# Edits to a minibinder against a Photobacterium damselae alpha/beta hydrolase

The target was an alpha/beta hydrolase from Photobacterium damselae, possibly a single domain of that protein.

Target sequence: MKNLLKSVILCGSLLTSLSGCEIVKWKGQYDTHSLKKQGFSEHSLLLKEGGTLNYWQGGQGEPLLLLHGFGGSASATWLATMQELSKHYYVIAPDLLWFGKSHCLGRSNLTTQTEAIWQLLDHLKVQRVNVAGISYGGFVTYSLMARPERINKAIIIASPGPIFSDEHLAQLCQRANVKNPEELF

Starting binder sequence: MKRRFRIRRLNRPPPPGIVPVLVVNFVDDPVEVGEDDEVTDVDVDDDDDLLDFFNRLVIEFMLEDQ

Computed backbone of the complex, before any changes:
Amino acid sequence: MKNLLKSVILCGSLLTSLSGCEIVKWKGQYDTHSLKKQGFSEHSLLLKEGGTLNYWQGGQGEPLLLLHGFGGSASATWLATMQELSKHYYVIAPDLLWFGKSHCLGRSNLTTQTEAIWQLLDHLKVQRVNVAGISYGGFVTYSLMARPERINKAIIIASPGPIFSDEHLAQLCQRANVKNPEELF
Amino acid sequence: MKRRFRIRRLNRPPPPGIVPVLVVNFVDDPVEVGEDDEVTDVDVDDDDDLLDFFNRLVIEFMLEDQ
């Protein structure tokens, strides 16, 4: 196994180009190795409504929740933040439902995503959390802030606010390449 | 090309029950800026890794209180 892998790597770099899919797989494997070497662990939580929420956790201190955007995953989005902030925080980075290794039974919308996150935080016995969300994960962050007693700090990146005009919703739909606002949430 | 971001800090002495918030938007997003917001506009080149930029913003913000 090890000798075969070394041979494949050497051939790929000298004689043939690796496909884009192969490069993404190898980077994902390398990132996973780096996170585990730094003390992160990967877990799966069975949700009350069925399906599973995959998440990474690592570090100690005040809890910090990291929420990726559409088409991403916890480790692909937050690798640098996980590695740096785990030195000071208890870092929790889930794959949102239908992304990465997470799966739900039925439709995934903003309510379903938010409830899965509450189940995760309750499972981890986290009462108050710092949260950072990017894009779609920023909408989930806004939804979590409806319970402000559970939130310490919030960072919202590239996610317009929770109150939208019709014009704002049209712009969001165009950016997300969806026909109507219900598909955003 | 360049993508321009507006960084807004909303954590200047908040009213009771308001959490500190860092909000980062595209400059062209239709988002109103409050009078008390601390605002910085930043250009990010199309060749630059946006994800690296966003990760650095999160890291810097969370380390300010350490």

All structures and changes in binding were predicted computationally, and none was confirmed by measurement.

## Candidate 1: P to G at position 30

Binder loop residue P30 lay against target H168 and Q171, and its backbone hydrogen-bonded to H168. Given P to G at position 30, the variant was expected to bind about as well as the starting design, which was retained. G30 made no lasting target contact, suggesting that the proline's contacts contributed little.

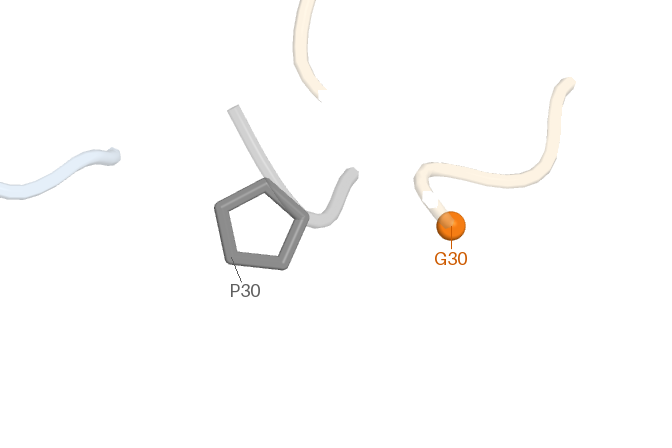
P to G at position 30, with the old binder overlaid on the new pose (old side chain gray, new orange, target residues blue, though none is near enough to appear here). Here and below, any dashes link polar atoms that lie close in one sampled model; only those that persist from model to model count as bonds in the text.

## Candidate 2: N to Q at position 55

N55, in the binder helix, touched target A80 and hydrogen-bonded to T81 and the T77 backbone. Introducing N to Q at position 55 increased the predicted affinity, and this became the best design so far. Q55 still bonded to target T81, while also bonding to the A80 backbone and packing against W78. The extra methylene probably let the amide reach further along this helical surface.

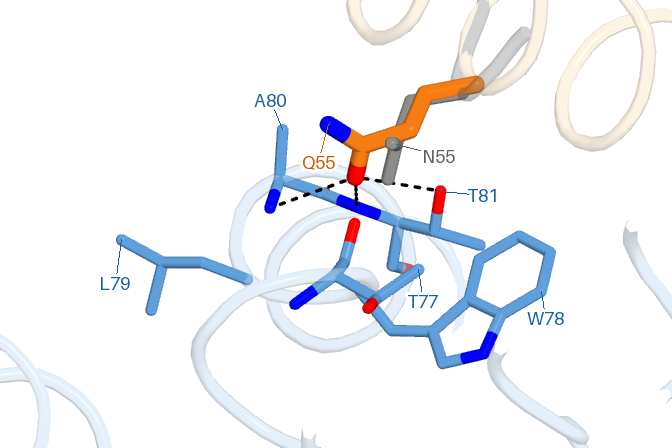
N to Q at position 55, with target T77, W78, L79, A80 and T81.

## Candidate 3: P to L at position 15 and N to Y at position 25

Binder loop residue P15 rested on target M145 and P148, while N25, on a binder strand, hydrogen-bonded to the target S159 backbone. The variant with P to L at position 15 and N to Y at position 25 was a weaker predicted binder than the best design so far. L15 had no persistent contact, and Y25 only grazed target A158. Either loss could have been responsible.

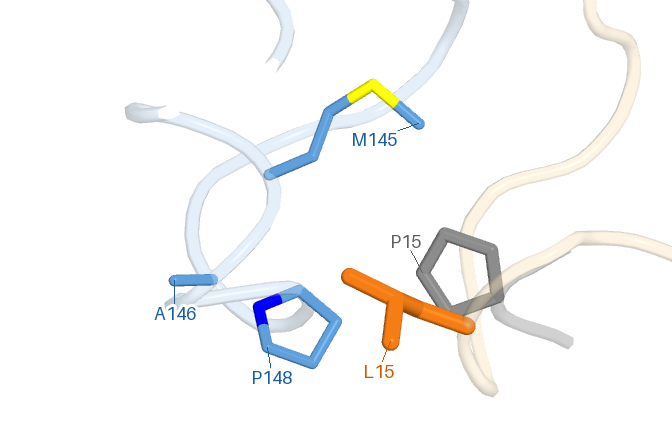
P to L at position 15, with target M145, A146 and P148.

## Candidate 4: N to L at position 25

Here binder N25, the partner of the target S159 backbone, was changed alone. Given N to L at position 25, the variant was expected to fall short of the best design so far. L25 merely brushed target S159 and I163. A leucine side chain cannot hydrogen-bond, and it apparently found too little packing to compensate.

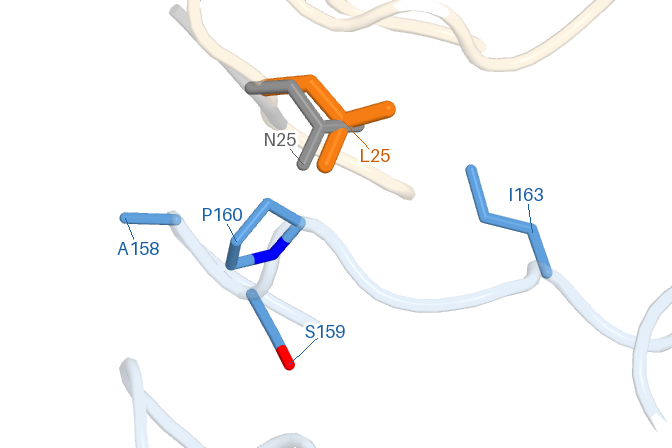
N to L at position 25, with target A158, S159, P160 and I163.

## Candidate 5: P to D at position 30 and F to H at position 54

Binder P30 contacted target H168, and F54, in the binder helix, lay on target strand residues I134 and I157. Introducing P to D at position 30 and F to H at position 54 greatly decreased the predicted affinity. D30 made no lasting contact, whereas H54 still met both isoleucines. Since position 30 had tolerated glycine, a polar imidazole on this hydrophobic patch was the likelier cause, although the aspartate's charge could also have mattered.

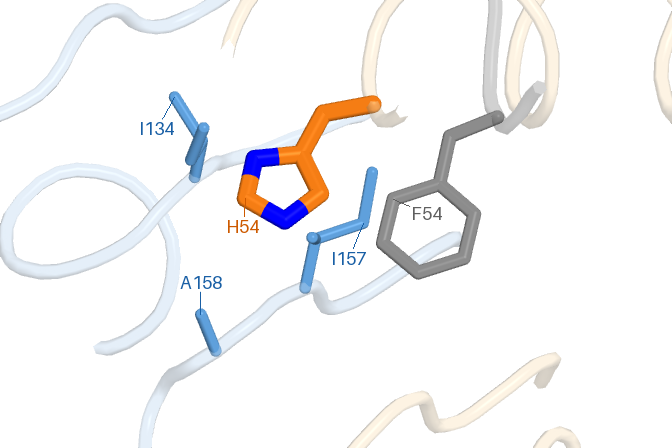
F to H at position 54, with target I134, I157 and A158.

## Candidate 6: P to S at position 15

Binder P15 sat against target M145 and P148. The variant with P to S at position 15 was predicted to bind more strongly than the best design so far and replaced it. S15 touched only target P148, but binder V19 gained a backbone hydrogen bond with target N152. The serine's own contacts did not explain the gain, and removing the rigid proline may have let the loop settle differently.

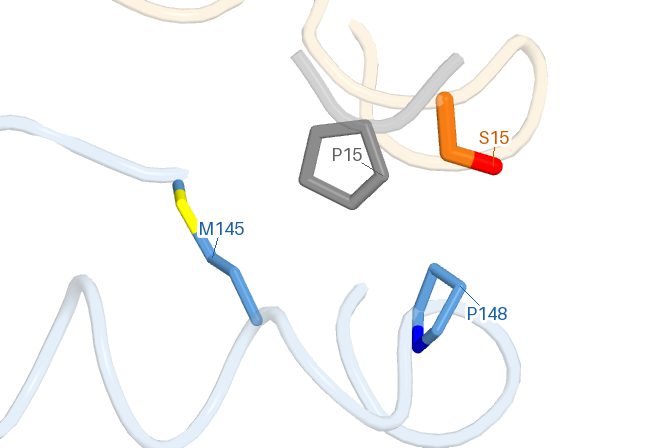
P to S at position 15, with target M145 and P148.

## Candidate 7: N to F at position 25

In the design now carrying Q55 and S15, binder N25 still bonded to the target S159 backbone. Given N to F at position 25, the variant was expected to fall far short of the best design so far. F25 made only glancing contact with target A158. Tyrosine, leucine and phenylalanine had all lost the hydrogen bond, suggesting that this site favored a small polar side chain.

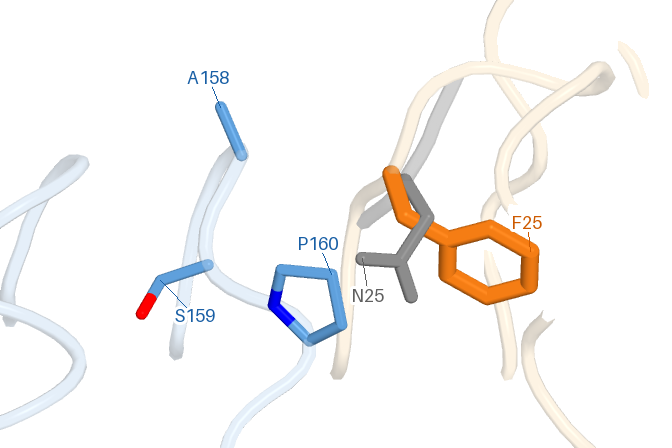
N to F at position 25, with target A158, S159 and P160.

## Candidate 8: L to K at position 51

L51, in the binder helix, leaned on target T77. Introducing L to K at position 51 left the predicted affinity essentially unchanged, and the edit was not kept. K51 hydrogen-bonded to the target A76 backbone, while binder Q55 lost its bond to T77. These changes may have offset each other.

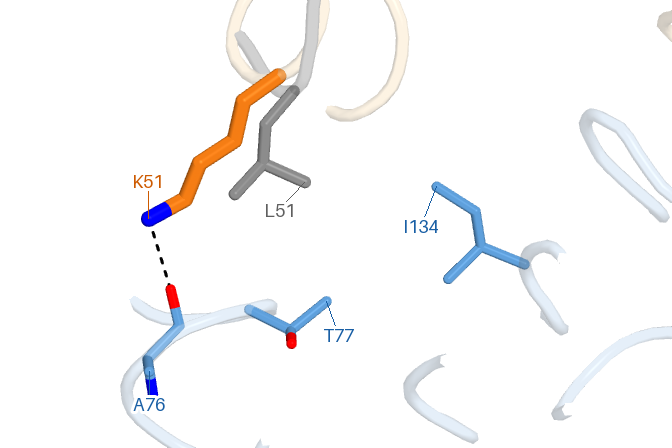
L to K at position 51, with target A76, T77 and I134.

## Candidate 9: D to E at position 49

Binder loop residue D49 had no consistent contact with the target. The variant with D to E at position 49 was about equal to the best design so far in predicted binding and was set aside. E49 also stayed clear of the target, so a longer side chain of the same charge presumably had little to alter.

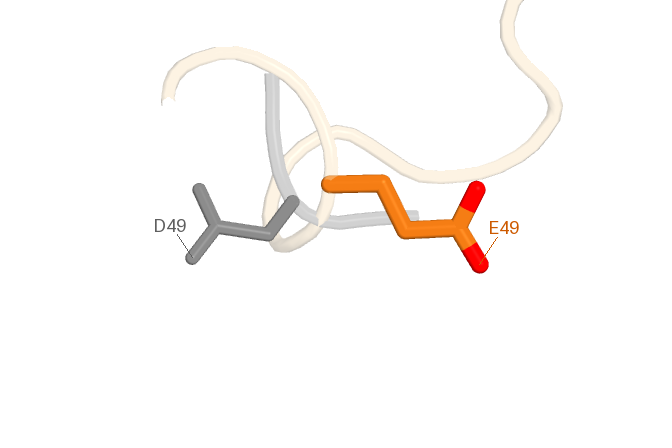
D to E at position 49, with no target residue near enough to be drawn.

## Candidate 10: V to F at position 58

V58, in the binder helix, nestled among target W78, A132 and I155. Given V to F at position 58, the variant was expected to bind far more weakly than the best design so far. F58 additionally reached target L85 and I157, but the binder shifted, and its S15 and I18 lost contacts around target P148. The ring was probably too large for the space, so its extra contacts came at the cost of the overall fit.

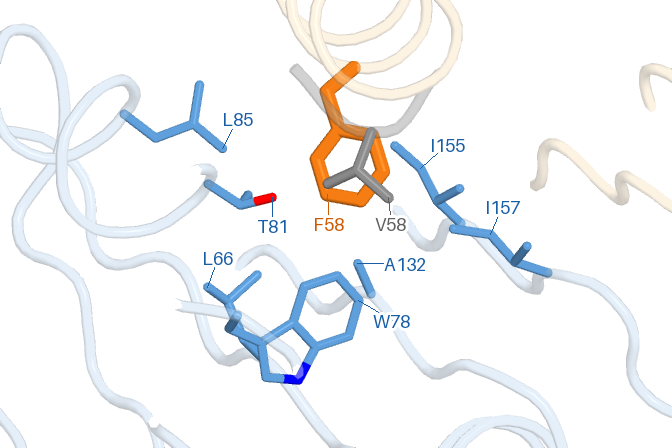
V to F at position 58, with target L66, W78, T81, L85, A132, I155 and I157.

## Candidate 11: F to E at position 54 and M to V at position 62

Both residues lay in the binder helix, F54 against target I134 and I157, and M62 against target L64, L85, Y89 and N130. Introducing F to E at position 54 and M to V at position 62 sharply decreased the predicted affinity. E54 remained on the isoleucines, and V62 no longer reached target N130. Burying a carboxylate against hydrocarbon is generally costly, but this pair alone could not apportion the loss.

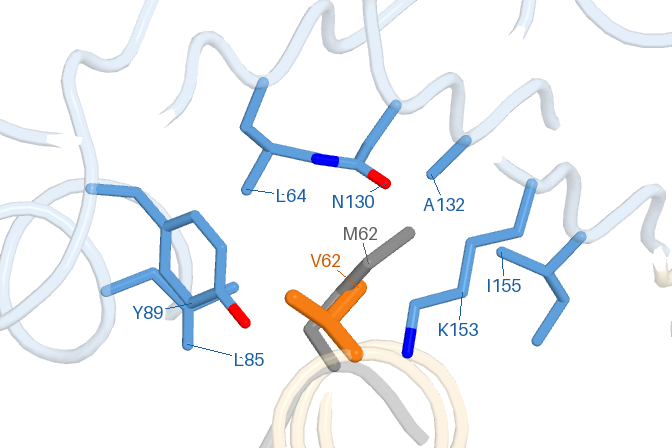
M to V at position 62, with target L64, L85, Y89, N130, A132, K153 and I155.

## Candidate 12: L to D at position 63 and Q to E at position 66

Binder helix residue L63 covered target L85 and H88, while the terminal Q66 touched H88 and Y89 and hydrogen-bonded to the latter. The variant with L to D at position 63 and Q to E at position 66 was a weaker predicted binder than the best design so far. The pose shifted, with D63 bonding to target Y89 and E66 only skimming N152 and K153. Lost packing and added negative charge were both plausible causes.

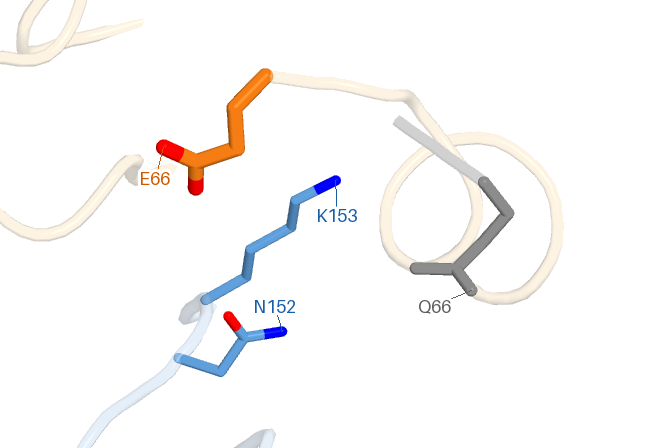
Q to E at position 66, with target N152 and K153 and the old binder overlaid on the new pose.

## Candidate 13: Q to H at position 66

Binder Q66, which lay against target H88 and bonded to Y89, was next changed alone. Given Q to H at position 66, the variant was expected to roughly equal the best design so far, which stayed in place. H66 packed against both residues without the hydrogen bond, suggesting that the bond was dispensable.

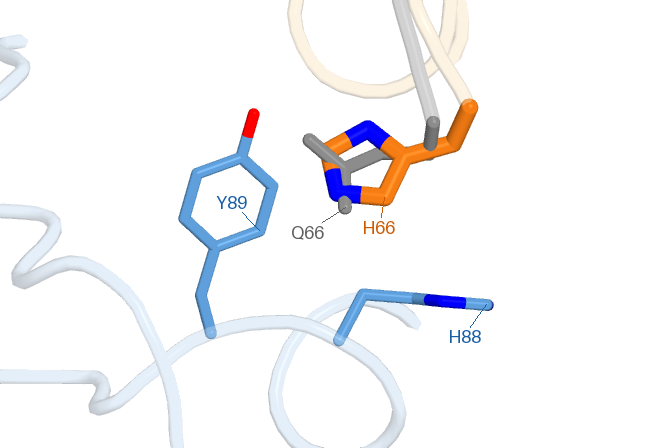
Q to H at position 66, with target H88 and Y89.

## Candidate 14: M to V at position 62

Binder M62 spanned target L64, L85, Y89 and N130. Introducing M to V at position 62 by itself decreased the predicted affinity. V62 gained a backbone hydrogen bond to target K153 but lost N130, and the short, branched side chain probably filled the site less well. The decline was smaller than in candidate 11, implying that glutamate at position 54 had carried its own penalty.

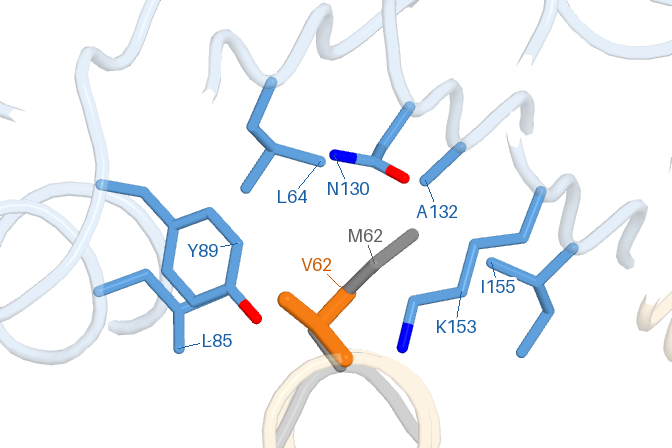
M to V at position 62, with target L64, L85, Y89, N130, A132, K153 and I155.

## Candidate 15: Q to I at position 55

Binder Q55 touched target W78 and hydrogen-bonded to T77, A80 and T81. The variant with Q to I at position 55 was predicted to bind much more weakly than the best design so far. The pose moved, and I55 lay against target T81, E84 and L85 without those bonds. The amide had probably helped to fix the position of the binder helix.

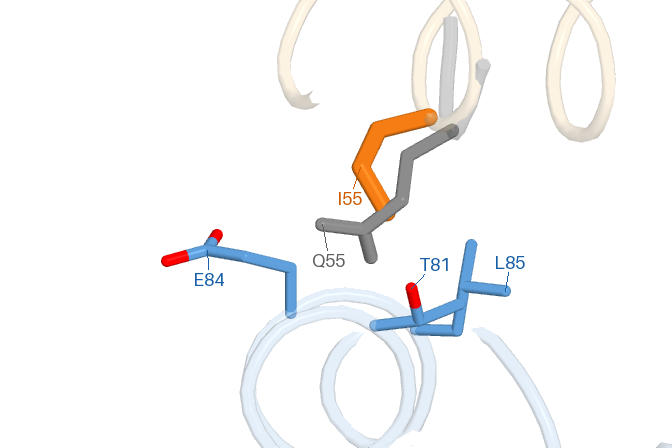
Q to I at position 55, with target T81, E84 and L85 and the old binder overlaid on the new pose.

## Candidate 16: L to I at position 51 and F to W at position 54

Binder L51 touched target T77, and binder F54 covered target I134 and I157. Given L to I at position 51 and F to W at position 54, the variant was expected to about match the best design so far, and neither edit was kept. I51 scarcely met T77, while W54 held both isoleucines and reached target A158. Binder N25 lost its bond to target S159. The patch seemed to accept a larger, mostly nonpolar ring, though gains and losses may have canceled.

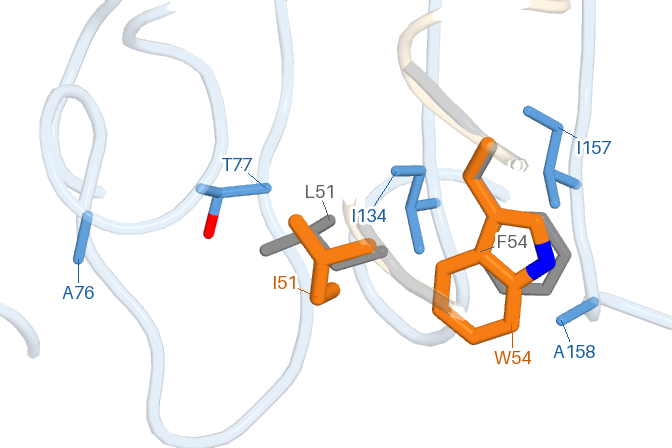
F to W at position 54 and L to I at position 51, with target A76, T77, I134, I157 and A158.

## Candidate 17: L to F at position 22 and L to N at position 51

Binder strand residue L22 formed backbone hydrogen bonds with target A154 and I156 and rested on I155, while binder L51 touched target T77. Introducing L to F at position 22 and L to N at position 51 decreased the predicted affinity. F22 preserved the leucine's contacts, and N51 bonded to the T77 backbone, so the contacts offered no clear explanation. The earlier tolerance of position 51 pointed tentatively to the bulk of F22.

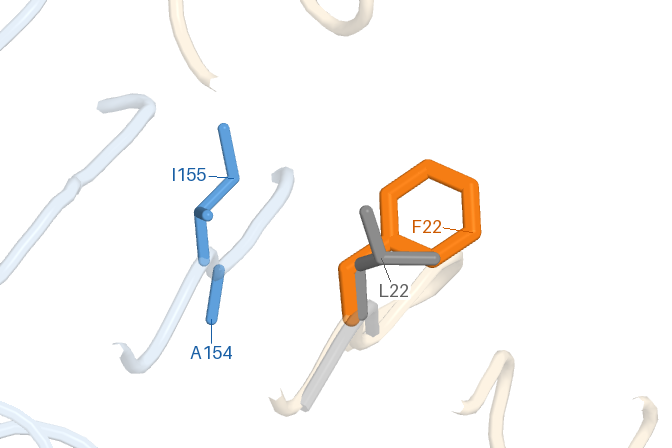
L to F at position 22, with target A154 and I155.

## Candidate 18: I to G at position 18 and E to F at position 32

Binder loop residue I18 lay on target M145, P148 and I151, whereas E32, in another binder loop, hardly touched target I163. The variant with I to G at position 18 and E to F at position 32 was a stronger predicted binder than the best design so far and succeeded it. G18 had no lasting contact, while F32 packed against target P162 and bonded through its backbone to R175. Binder L10 also gained target P162 and F164, and binder P13 gained H168. A freer loop and a new aromatic contact may both have helped, but neither edit was tested alone.

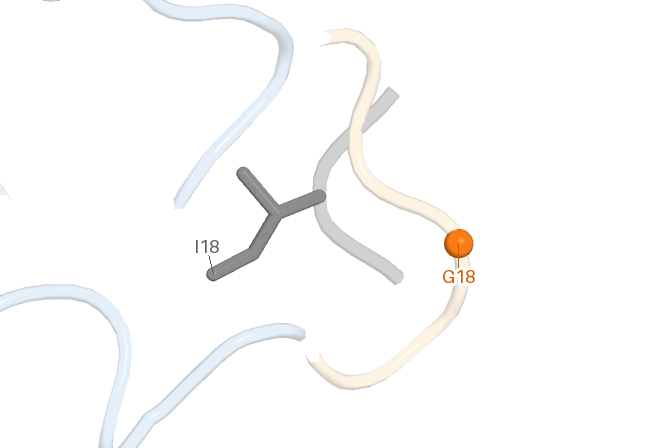
I to G at position 18, with the old binder overlaid on the new pose and no target residue near enough to be drawn.

## The resulting design

Candidate 18 was the best design overall, with a confidently modelled interface and far stronger predicted binding than the starting design. It carried P to S at position 15, I to G at position 18, E to F at position 32 and N to Q at position 55.

Final binder sequence: MKRRFRIRRLNRPPSPGGVPVLVVNFVDDPVFVGEDDEVTDVDVDDDDDLLDFFQRLVIEFMLEDQ

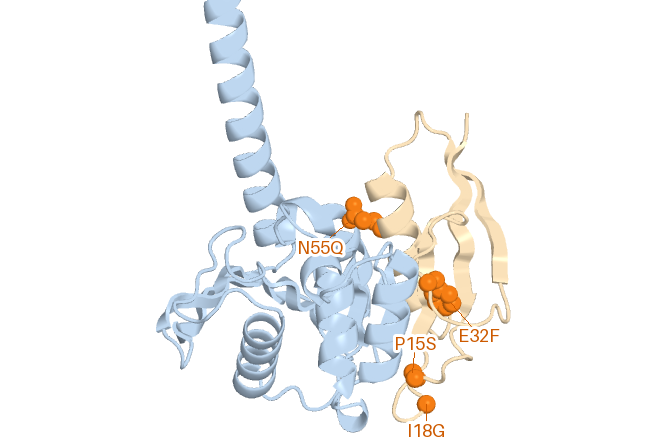
The final complex, with the target in pale blue, the binder in pale orange and the side chains that differ from the start as orange spheres.

## What the predictions favored

The modelled interface rested on a binder strand and helix. Binder L22 and V24 paired through their backbones with target A154, I156 and A158. The helix covered a hydrophobic surface, where the predictions favored a largely nonpolar aromatic at position 54 against target I134 and I157, a compact valine at 58 beside W78, A132 and I155, and a long methionine at 62 among L64, L85 and Y89. They also favored amides facing the target backbone, with binder Q55 at T77, A80 and T81, and binder N25 at S159.

In the binder loops, serine was preferred to proline at position 15, and G18 with F32 was favored as a pair, alongside new packing around target P162 and F164. Binder positions 30, 49, 51 and 66 each tolerated a substitution without predicted benefit.

The predictions argued against hydrophobic replacements at binder positions 25 and 55, a bulky ring at 58, a shorter side chain at 62 and a charged or polar one at 54. Less certainly, since they were tested only in pairs, they also disfavored phenylalanine at 22 and acidic residues at 63 and 66.